Mutations at the interface of a minibinder and a CENP-V/GFA domain

The target is a CENP-V/GFA domain-containing protein from Gammaproteobacteria, or possibly one domain of it: MKGYCLCGDVSFLLTGDLPAIYQCHCSLCRRVSGSSSNSAIIVPFEQFKWLSGAINNDSGQQGIRSFSTKTGFKSDFCLHCGSPVPNLSADSRHYWVPAGLLEGPMKTQVKAHVYTNSRAEWDTAFIKDDVEKFAEMPSEQEWLALNNTNKG

The starting design is a minibinder of 91 residues: GQKIEMTEENLEKFFEVVKEDIAKKLKKAPYTPFLFNVVQEAIERMEEKLRKKYGVSEKEERKFLKYVDEHEGELMDLVKEEIERRLRASQ

Predicted complex (target, then binder):
């Protein structure tokens, strides 16, 4: 599954079986996305490859800029168009991937809403859907169970 | 009724509750990207509790947020310790 930012300067490839998409309703995710939630997938380091924009190209320019909060929350975005782009986790074992950048045949789907206790007051439509809801973060075991059903 | 004021003692007390909540929840998070959400959410849950349960005024709430900002290095240390613990466990 391929992904790219709005202008196309930053692009990447996801390989293998993909884990479930989650939607996080916490205030950080709402602010960084400018939306009701941040839809994302977290993939093992080995399932992710940059195609363009993340490393120096022939011109020697990197196409990604970072913002970090004082507590270490990191937001990477395309230097040209501002789209949020993937970033490597602090332990270097996973990539966090904005799901809205993904293009191609459906290989994964939304399986969880997390931090629903922090949703915007106006965001009530998802409450009725069939997707699993967690007031806060699911446990590791609950998360793994959700990803197993994604293989169907 | 009388509202809780953000004395030095109360600031320290509430901040310690936030740190304990964070430390507990960091161990449960499935992936390291989520650790930072844990920190922000714990702070926001305390803000809501101060307003709704303890009736803290907006002015007194700002004192708490300023105290959190001045001591955020302690919250960052909790996250760093958990990341290091996970790295050691994977060796």
């Amino acid at each position: 599954m391929k992904g790219y930012c709005l202008c196309g300067d930053v692009s990447f490839l996801l390989t293998g079986d993909l884990p479930a998409i989650y939607q996080c309703h916490c205030s950080l995710c709402r602010r960084v996305s400018g939306s009701s939630s941040n839809s994302a997938i977290i993939v093992p380091f080995e399932q992710f490859k940059w195609l363009s924009g993340a490393i120096n190209n022939d011109s020697g320019q990197q196409g990604i800029r970072s913002f970090s909060t004082k507590t270490g929350f990191k937001s990477d975005f395309c230097l040209h168009c501002g789209s949020p782009v993937p970033n490597l986790s602090a332990d270097s074992r996973h990539y966090w991937v904005p799901a809205g950048l993904l293009e191609g045949p459906m290989k994964t789907q939304v399986k969880a809403h997390v931090y629903t206790n922090s949703r915007a007051e106006w965001d009530t439509a998802f409450i009725k859907d069939d997707v699993e809801k967690f007031a806060e973060m699911p446990s590791e075991q609950e998360w793994l169970a959700l990803n197993n059903t994604n293989k169907g | 009724g009388q509202k809780i004021e953000m004395t030095e003692e109360n600031l320290e007390k509430f901040f310690e509750v936030v740190k304990e909540d964070i430390a507990k929840k960091l161990k449960k998070a499935p992936y390291t990207p989520f650790l930072f959400n844990v920190v922000q959410e714990a702070i926001e849950r305390m803000e809501e509790k101060l307003r709704k349960k303890y009736g803290v005024s907006e002015k007194e709430e700002r004192k708490f947020l300023k105290y959190v900002d001045e001591h955020e290095g302690e919250l960052m240390d909790l996250v760093k310790e958990e990341i290091e613990r996970r790295l050691r466990a994977s060796q």

The site includes a target surface formed by Tyr22, Ile42, His94, Met137 and Trp143, a stretch from Cys24 to Cys29 beside Tyr115 and Ser118, and the segments Lys70 to Phe73 and Asn87 to Asp91. The binder meets it chiefly with its second helix, the preceding loop and its third helix. All structures and binding effects described here come from computational prediction, and none has been measured in a laboratory. Mutations are always in the binder, and each variant is built on and compared with the reference, the best design so far, which is initially the starting design.

With Glu44Gln in place, predicted binding is far weaker than for the reference. Glu44, on the second helix, hydrogen bonds to target Ser27, whereas the variant has no reliable placement on the target. Glutamine is similar in size and can also hydrogen bond, so the negative charge may be what matters.

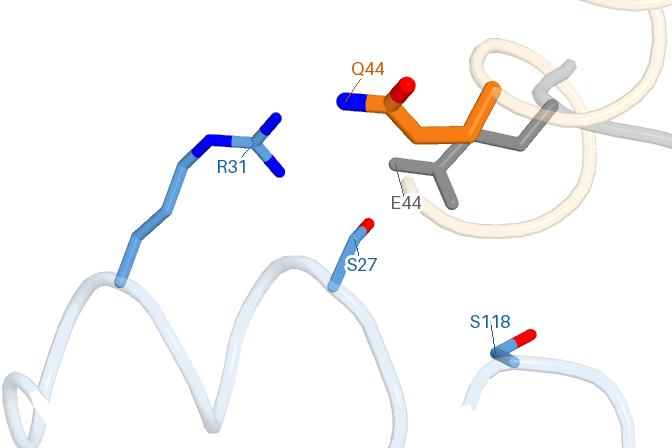
Glu44Gln near target Ser27, Arg31 and Ser118, with the old side chain in gray, the new one in orange and target residues in blue. Here and below, any dashes link polar atoms that lie close in one sampled model; some don't hold up in repeat predictions, and the text doesn't count them.

From what the model says, Pro30His + Phe34Met + Asn37Phe + Ile83Trp likely diminishes binding greatly. In the reference, Pro30 rests against target Met137, Glu140 and Trp143, and Phe34 against Tyr22, Ile42 and Met137. Asn37 only grazes the target's cysteines and Tyr115, as Ile83 does Ala90. No dependable complex emerges. Altered hydrophobic packing and crowding by the new rings are both plausible causes.

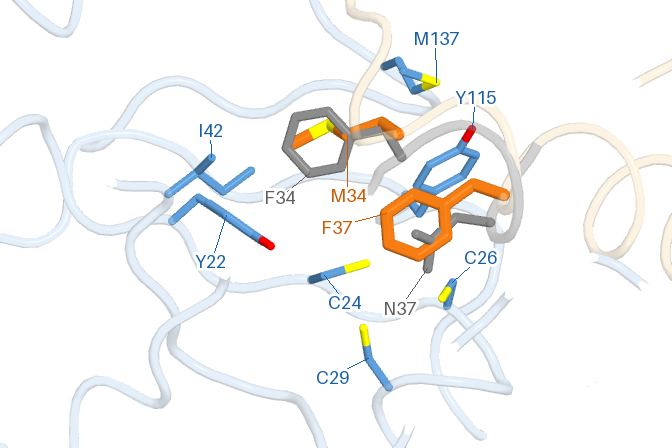
Asn37Phe and Phe34Met with target Tyr22, Cys24, Cys26, Cys29, Ile42, Tyr115 and Met137.

The Phe34Tyr + Glu41Lys + Glu44Arg + Met76Glu variant is predicted to bind far less avidly than the reference. Its position on the target is uncertain. It reverses the charges of Glu44 and of Glu41, which lies against target Cys26 and Tyr115 and hydrogen bonds to Ser118. It also adds a hydroxyl to the hydrophobic contact at position 34 and a charge where Met76 touches target Thr71. Any of these could be costly.

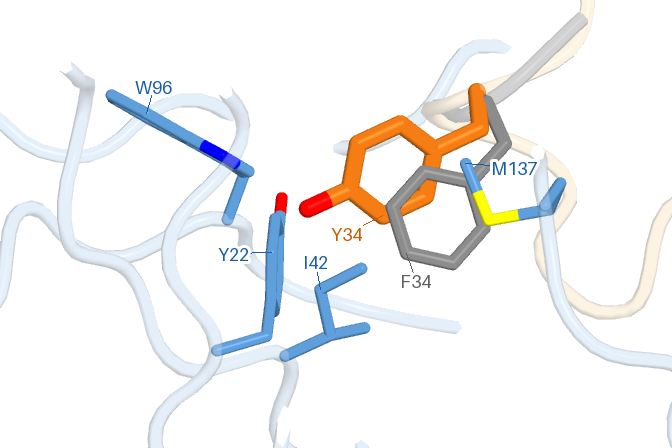
Phe34Tyr, laid onto the pose of the reference, with target Tyr22, Ile42, Trp96 and Met137.

With Lys25Met + Tyr31Phe + Asn37Ala + Gln40Leu, the binder is expected to hold the target much less firmly. Methionine cannot form the salt bridge of Lys25 to target Glu136. Phenylalanine keeps the ring that Tyr31 sets against target Ile42, His94 and Trp143, but lacks the hydroxyl for hydrogen bonding to Trp143. These losses may contribute, although the shorter residue 37 and the replacement of Gln40, which touches target Leu28, cannot be excluded. The model finds no convincing pose.

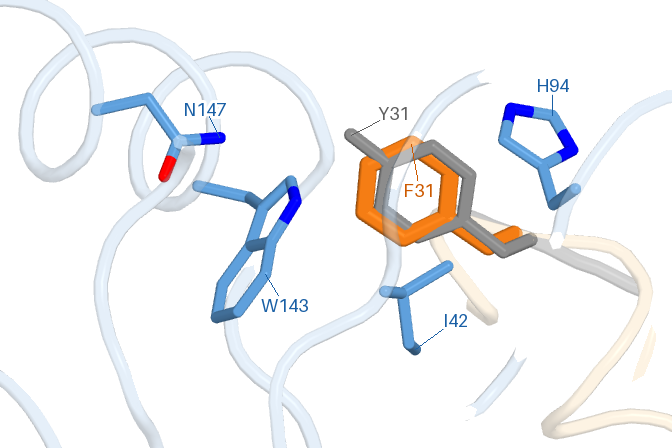
Tyr31Phe with target Ile42, His94, Trp143 and Asn147.

Lys28Asn + Phe34Thr + Glu41Leu + Ser90Asp makes predicted binding weaker. Binder Lys28 only brushes target Pro138 to Glu140, and Ser90 only brushes Arg93. The likelier causes are therefore the small threonine replacing the Phe34 ring and a leucine unable to hydrogen bond to target Ser118, though the complex is too uncertain to confirm this.

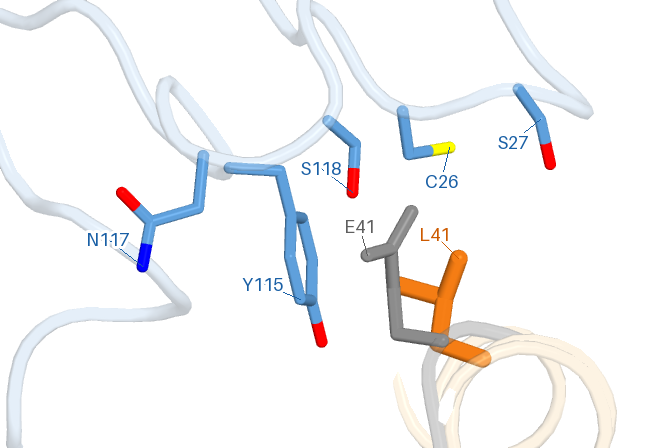
Glu41Leu with target Cys26, Ser27, Tyr115, Asn117 and Ser118.

For Ser90Glu, predicted affinity is essentially unaltered. The longer, acidic side chain on the third helix forms a salt bridge with target Arg93, while binder Leu87 loses its packing on target Asp91. The two effects may cancel, or a salt bridge at the edge of the site may be worth little. The starting design remains the reference.

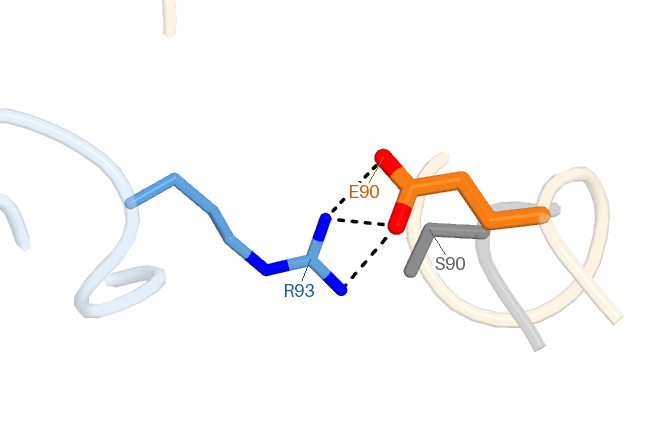
Ser90Glu with target Arg93.

With Tyr31Leu + Val38Leu in place, modelled binding is weaker than for the reference. Val38 has only marginal contact with target Tyr115, whereas Tyr31 both packs and hydrogen bonds at Trp143. Leucine offers neither ring nor hydroxyl, which makes position 31 the stronger suspect, but the mutations are not separated and the variant cannot be placed with confidence.

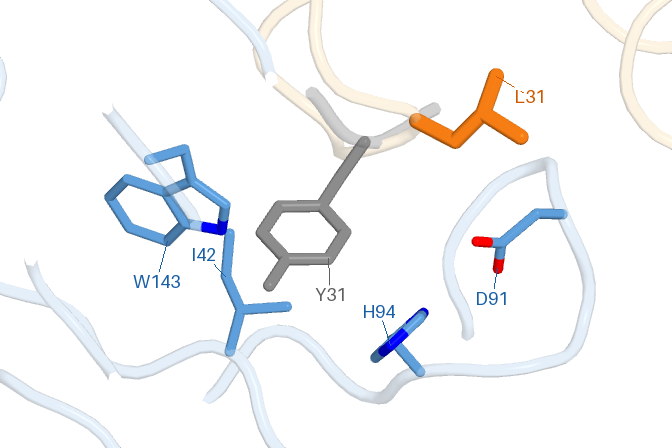
Tyr31Leu with target Ile42, Asp91, His94 and Trp143.

The model suggests that Phe34Leu + Phe36Leu diminishes binding. Leu34 retains the contacts with target Tyr22, Ile42 and Met137. Leu36 still meets target Gly72 and Phe73 but, unlike Phe36, not Thr71. Binder Pro33 gains contact with target His94 as Tyr31 loses it, and binder Val39 leaves Thr71. Leucine may fill the space at position 34 less well despite keeping the same partners, though either mutation could be responsible.

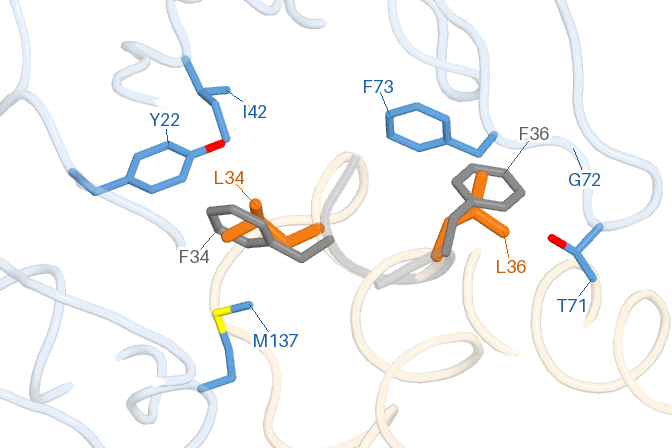
Phe36Leu and Phe34Leu with target Tyr22, Ile42, Thr71, Gly72, Phe73 and Met137.

The Pro30Glu + Asn37Trp variant is predicted to bind much less avidly than the reference. Glutamate removes the proline's loop constraint and introduces a negative charge where Pro30 meets target Glu140. Tryptophan may be too bulky for the space beside the target's cysteines. With no trustworthy pose, both explanations remain conjectural.

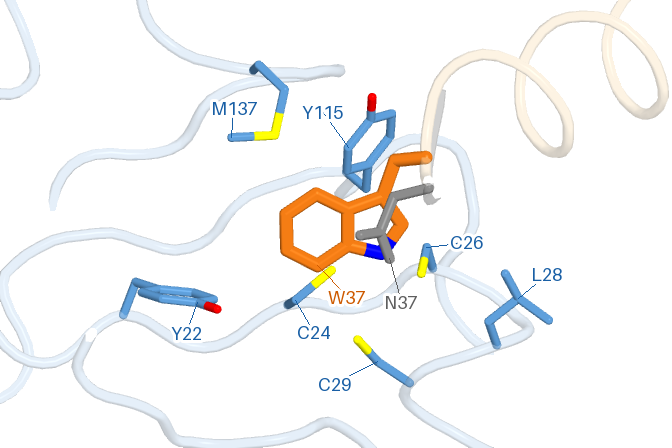
Asn37Trp with target Tyr22, Cys24, Cys26, Leu28, Cys29, Tyr115 and Met137.

With Phe36His + Ser90Ile, the binder is expected to hold the target less firmly. Histidine places a polar ring where Phe36 meets target Thr71, Gly72 and Phe73, and isoleucine offers no polar group to target Arg93. Either may be a poor match, and the modelled complex is too unreliable to distinguish them.

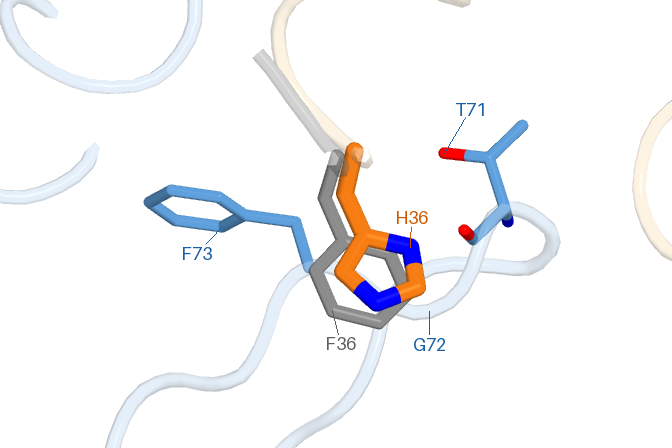
Phe36His with target Thr71, Gly72 and Phe73.

Glu72Ala + Met76Leu makes predicted binding stronger. Both positions lie on the third helix and keep their partners, Ala72 against target Lys70 and Leu76 against Thr71. Binder Leu75 now packs on Thr71 as well. Alanine favors helices and leucine is less flexible than methionine, so the pair may seat the helix more snugly against this target loop. This variant becomes the reference.

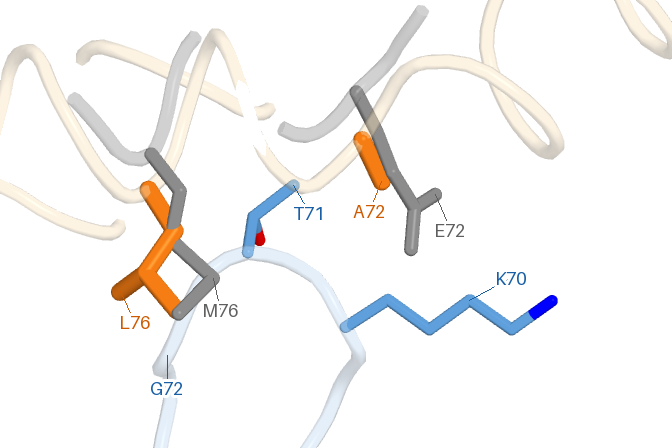
Met76Leu and Glu72Ala with target Lys70, Thr71 and Gly72.

For Glu41Asp + Ile83Asn, predicted affinity is compromised. In the new reference, Glu41 hydrogen bonds to target Ser118 and the Ser27 backbone. The shorter Asp41 loses both bonds and the Cys26 contact, keeps Tyr115, and sits near the like charge of target Glu136. Asn83, like Ile83, scarcely reaches target Ala90 and Asp91. Binder Asn37 gains packing on Tyr115, while Ser90 loses a hydrogen bond to target Arg93. The contacts suggest that position 41 needs the reach of glutamate.

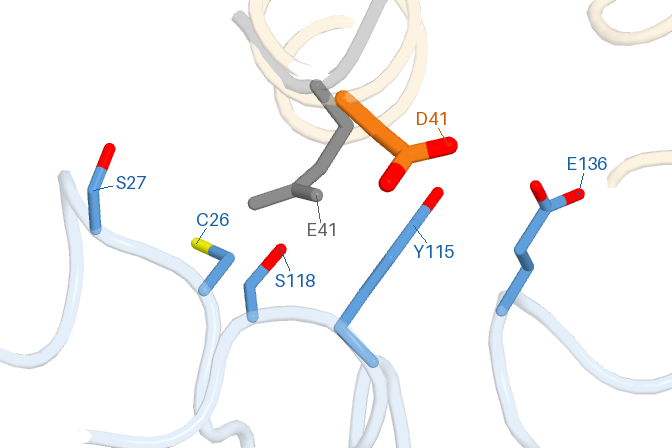
Glu41Asp with target Cys26, Ser27, Tyr115, Ser118 and Glu136.

With Glu41Lys + Glu44Asp + Leu76Phe + Leu87Ile in place, computed binding is far weaker than for the reference. Lys41 keeps target Tyr115 and Ser118 but loses Cys26 and the Ser27 backbone, and Asp44 falls short of hydrogen bonding to Ser27. Phe76 adds target Gly72 to its Thr71 contact, and Ile87 stays on Asp91. The binder shifts: its loop gains backbone hydrogen bonds to target Pro138 and Glu140, but Pro30 leaves Glu140 and Trp143, and Tyr31 trades His94 for Glu140. Losing the bonds to Ser27 may help unseat it.

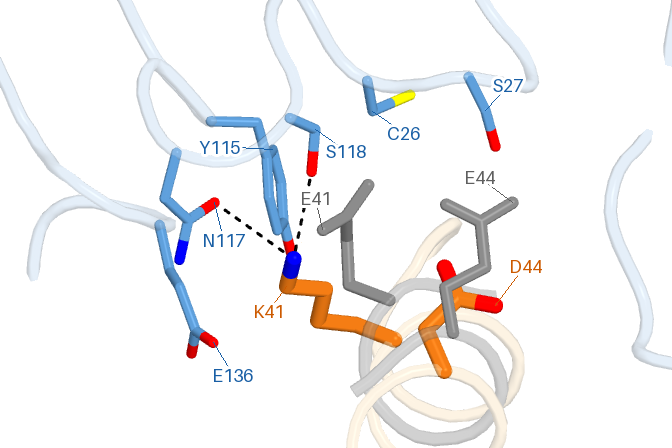
Glu41Lys and Glu44Asp with target Cys26, Ser27, Tyr115, Ser118 and Glu136.

According to the model, Lys52Glu likely has little or no effect on binding. Neither side chain at this second-helix position has lasting contact with the target, which probably explains the tolerance of a charge reversal. Binder Arg45 exchanges a salt bridge with target Glu136 for a hydrogen bond to Ser118, and Asn37 gains contact with target Cys26. The mutation is not retained.

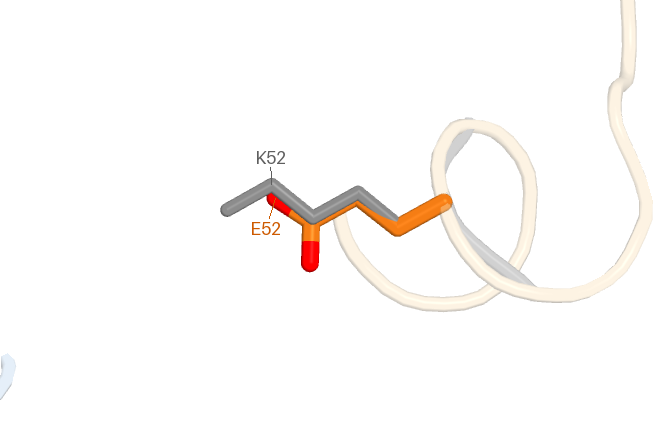
Lys52Glu, with no target residue close enough to be drawn.

The Pro33Ile + Asn37Lys + Val79Gln + Ile83Val variant is predicted to bind more avidly than the reference. Ile33 keeps target Ser89 and exchanges Ile42 for Trp96. Lys37 packs on target Cys24 and Tyr115, which asparagine only grazed, perhaps because a long, flexible chain fits here. Gln79 hydrogen bonds to the target Thr71 backbone, where valine had no persistent contact, and Val83 settles against Ala90 and Asp91. Binder Thr32 gains a bond to the Asp91 backbone and Phe36 meets target Leu28, while Val39 and Leu75 leave Thr71. The mutations share the credit, and all four enter the reference.

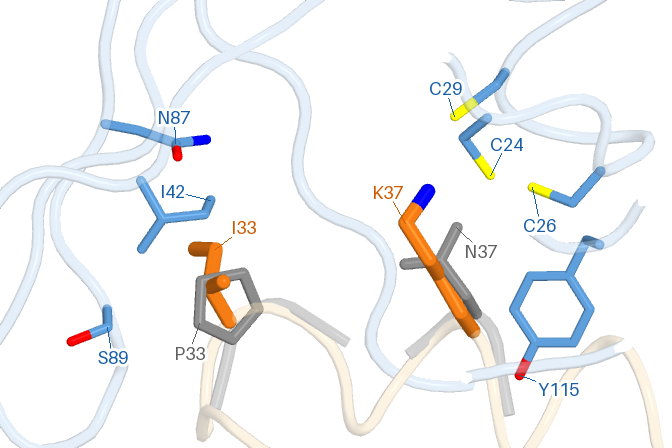
Asn37Lys and Pro33Ile with target Cys24, Cys26, Cys29, Ile42, Asn87, Ser89 and Tyr115.

With Phe36Gly, the binder is expected to hold the target more firmly. Phe36 packs on target Leu28 and Phe73, whereas glycine hardly touches the target. However, binder Thr32 gains a hydrogen bond to the target Ala90 backbone, and Lys37 gives up Tyr115 to pack on Cys26 and Cys29. Removing the side chain may let the second helix settle closer. Leucine and histidine would not have freed as much room, and were tried with other mutations before Lys37 was present. Gly36 is carried forward.

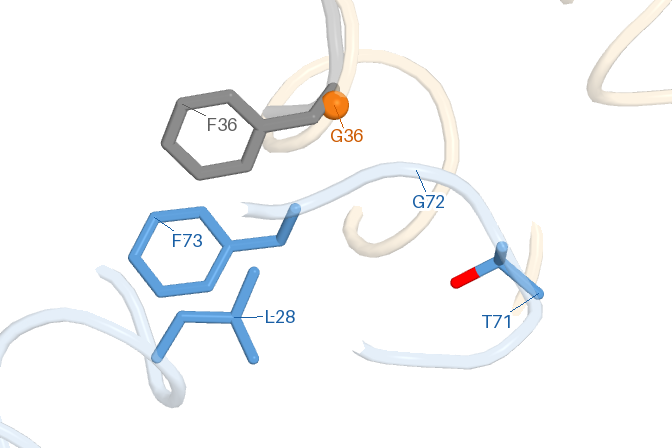
Phe36Gly with target Leu28, Thr71, Gly72 and Phe73.

Glu60Asp + Asp77Glu makes no appreciable difference to predicted binding. Both mutations preserve charge at third-helix positions that have no sustained target contact before or after, and the reference stands.

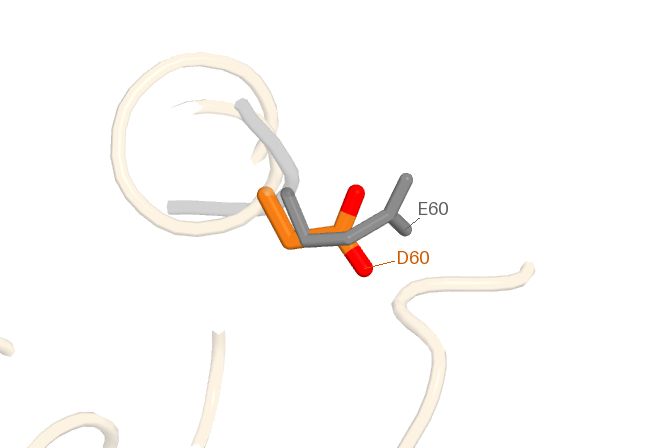
Glu60Asp, with no target residue near enough to appear.

The best design overall carries Pro33Ile + Phe36Gly + Asn37Lys + Glu72Ala + Met76Leu + Val79Gln + Ile83Val. It is predicted to bind far better than the starting design, with a confidently modelled interface, and its sequence is: GQKIEMTEENLEKFFEVVKEDIAKKLKKAPYTIFLGKVVQEAIERMEEKLRKKYGVSEKEERKFLKYVDEHAGELLDLQKEEVERRLRASQ

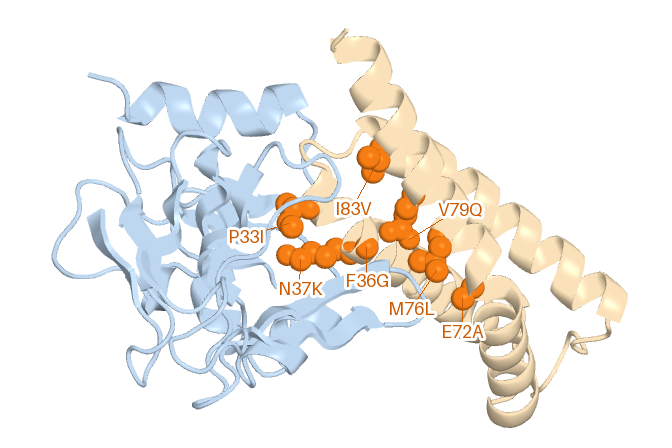
The final complex, with the target in pale blue, the binder in pale orange and the side chains that differ from the start as orange spheres.

The predictions favor a binder that presents Pro30, Tyr31 and Phe34 to the target surface around Tyr22, Ile42, Met137 and Trp143, and full-length glutamates at positions 41 and 44 to target Ser118 and Ser27. Every variant altering one of these is predicted to bind less well, although only Glu44 is tested alone. Between these regions, the favored arrangement has Thr32 hydrogen bonding to target Ala90 and Asp91, aliphatic Ile33 against Trp96, and slender Lys37 along the cysteines, with glycine beside it at position 36. On the third helix, it has nonpolar Ala72 and Leu76 at target Lys70 and Thr71, Gln79 bonding to the Thr71 backbone, and compact Val83 at Ala90 and Asp91.

The same predictions argue against shortening, neutralizing or reversing either glutamate, against replacing the rings at positions 31 and 34, and, more tentatively, against aromatic bulk at position 37. They show no benefit from a salt bridge to target Arg93 or from the mutations tried away from the interface.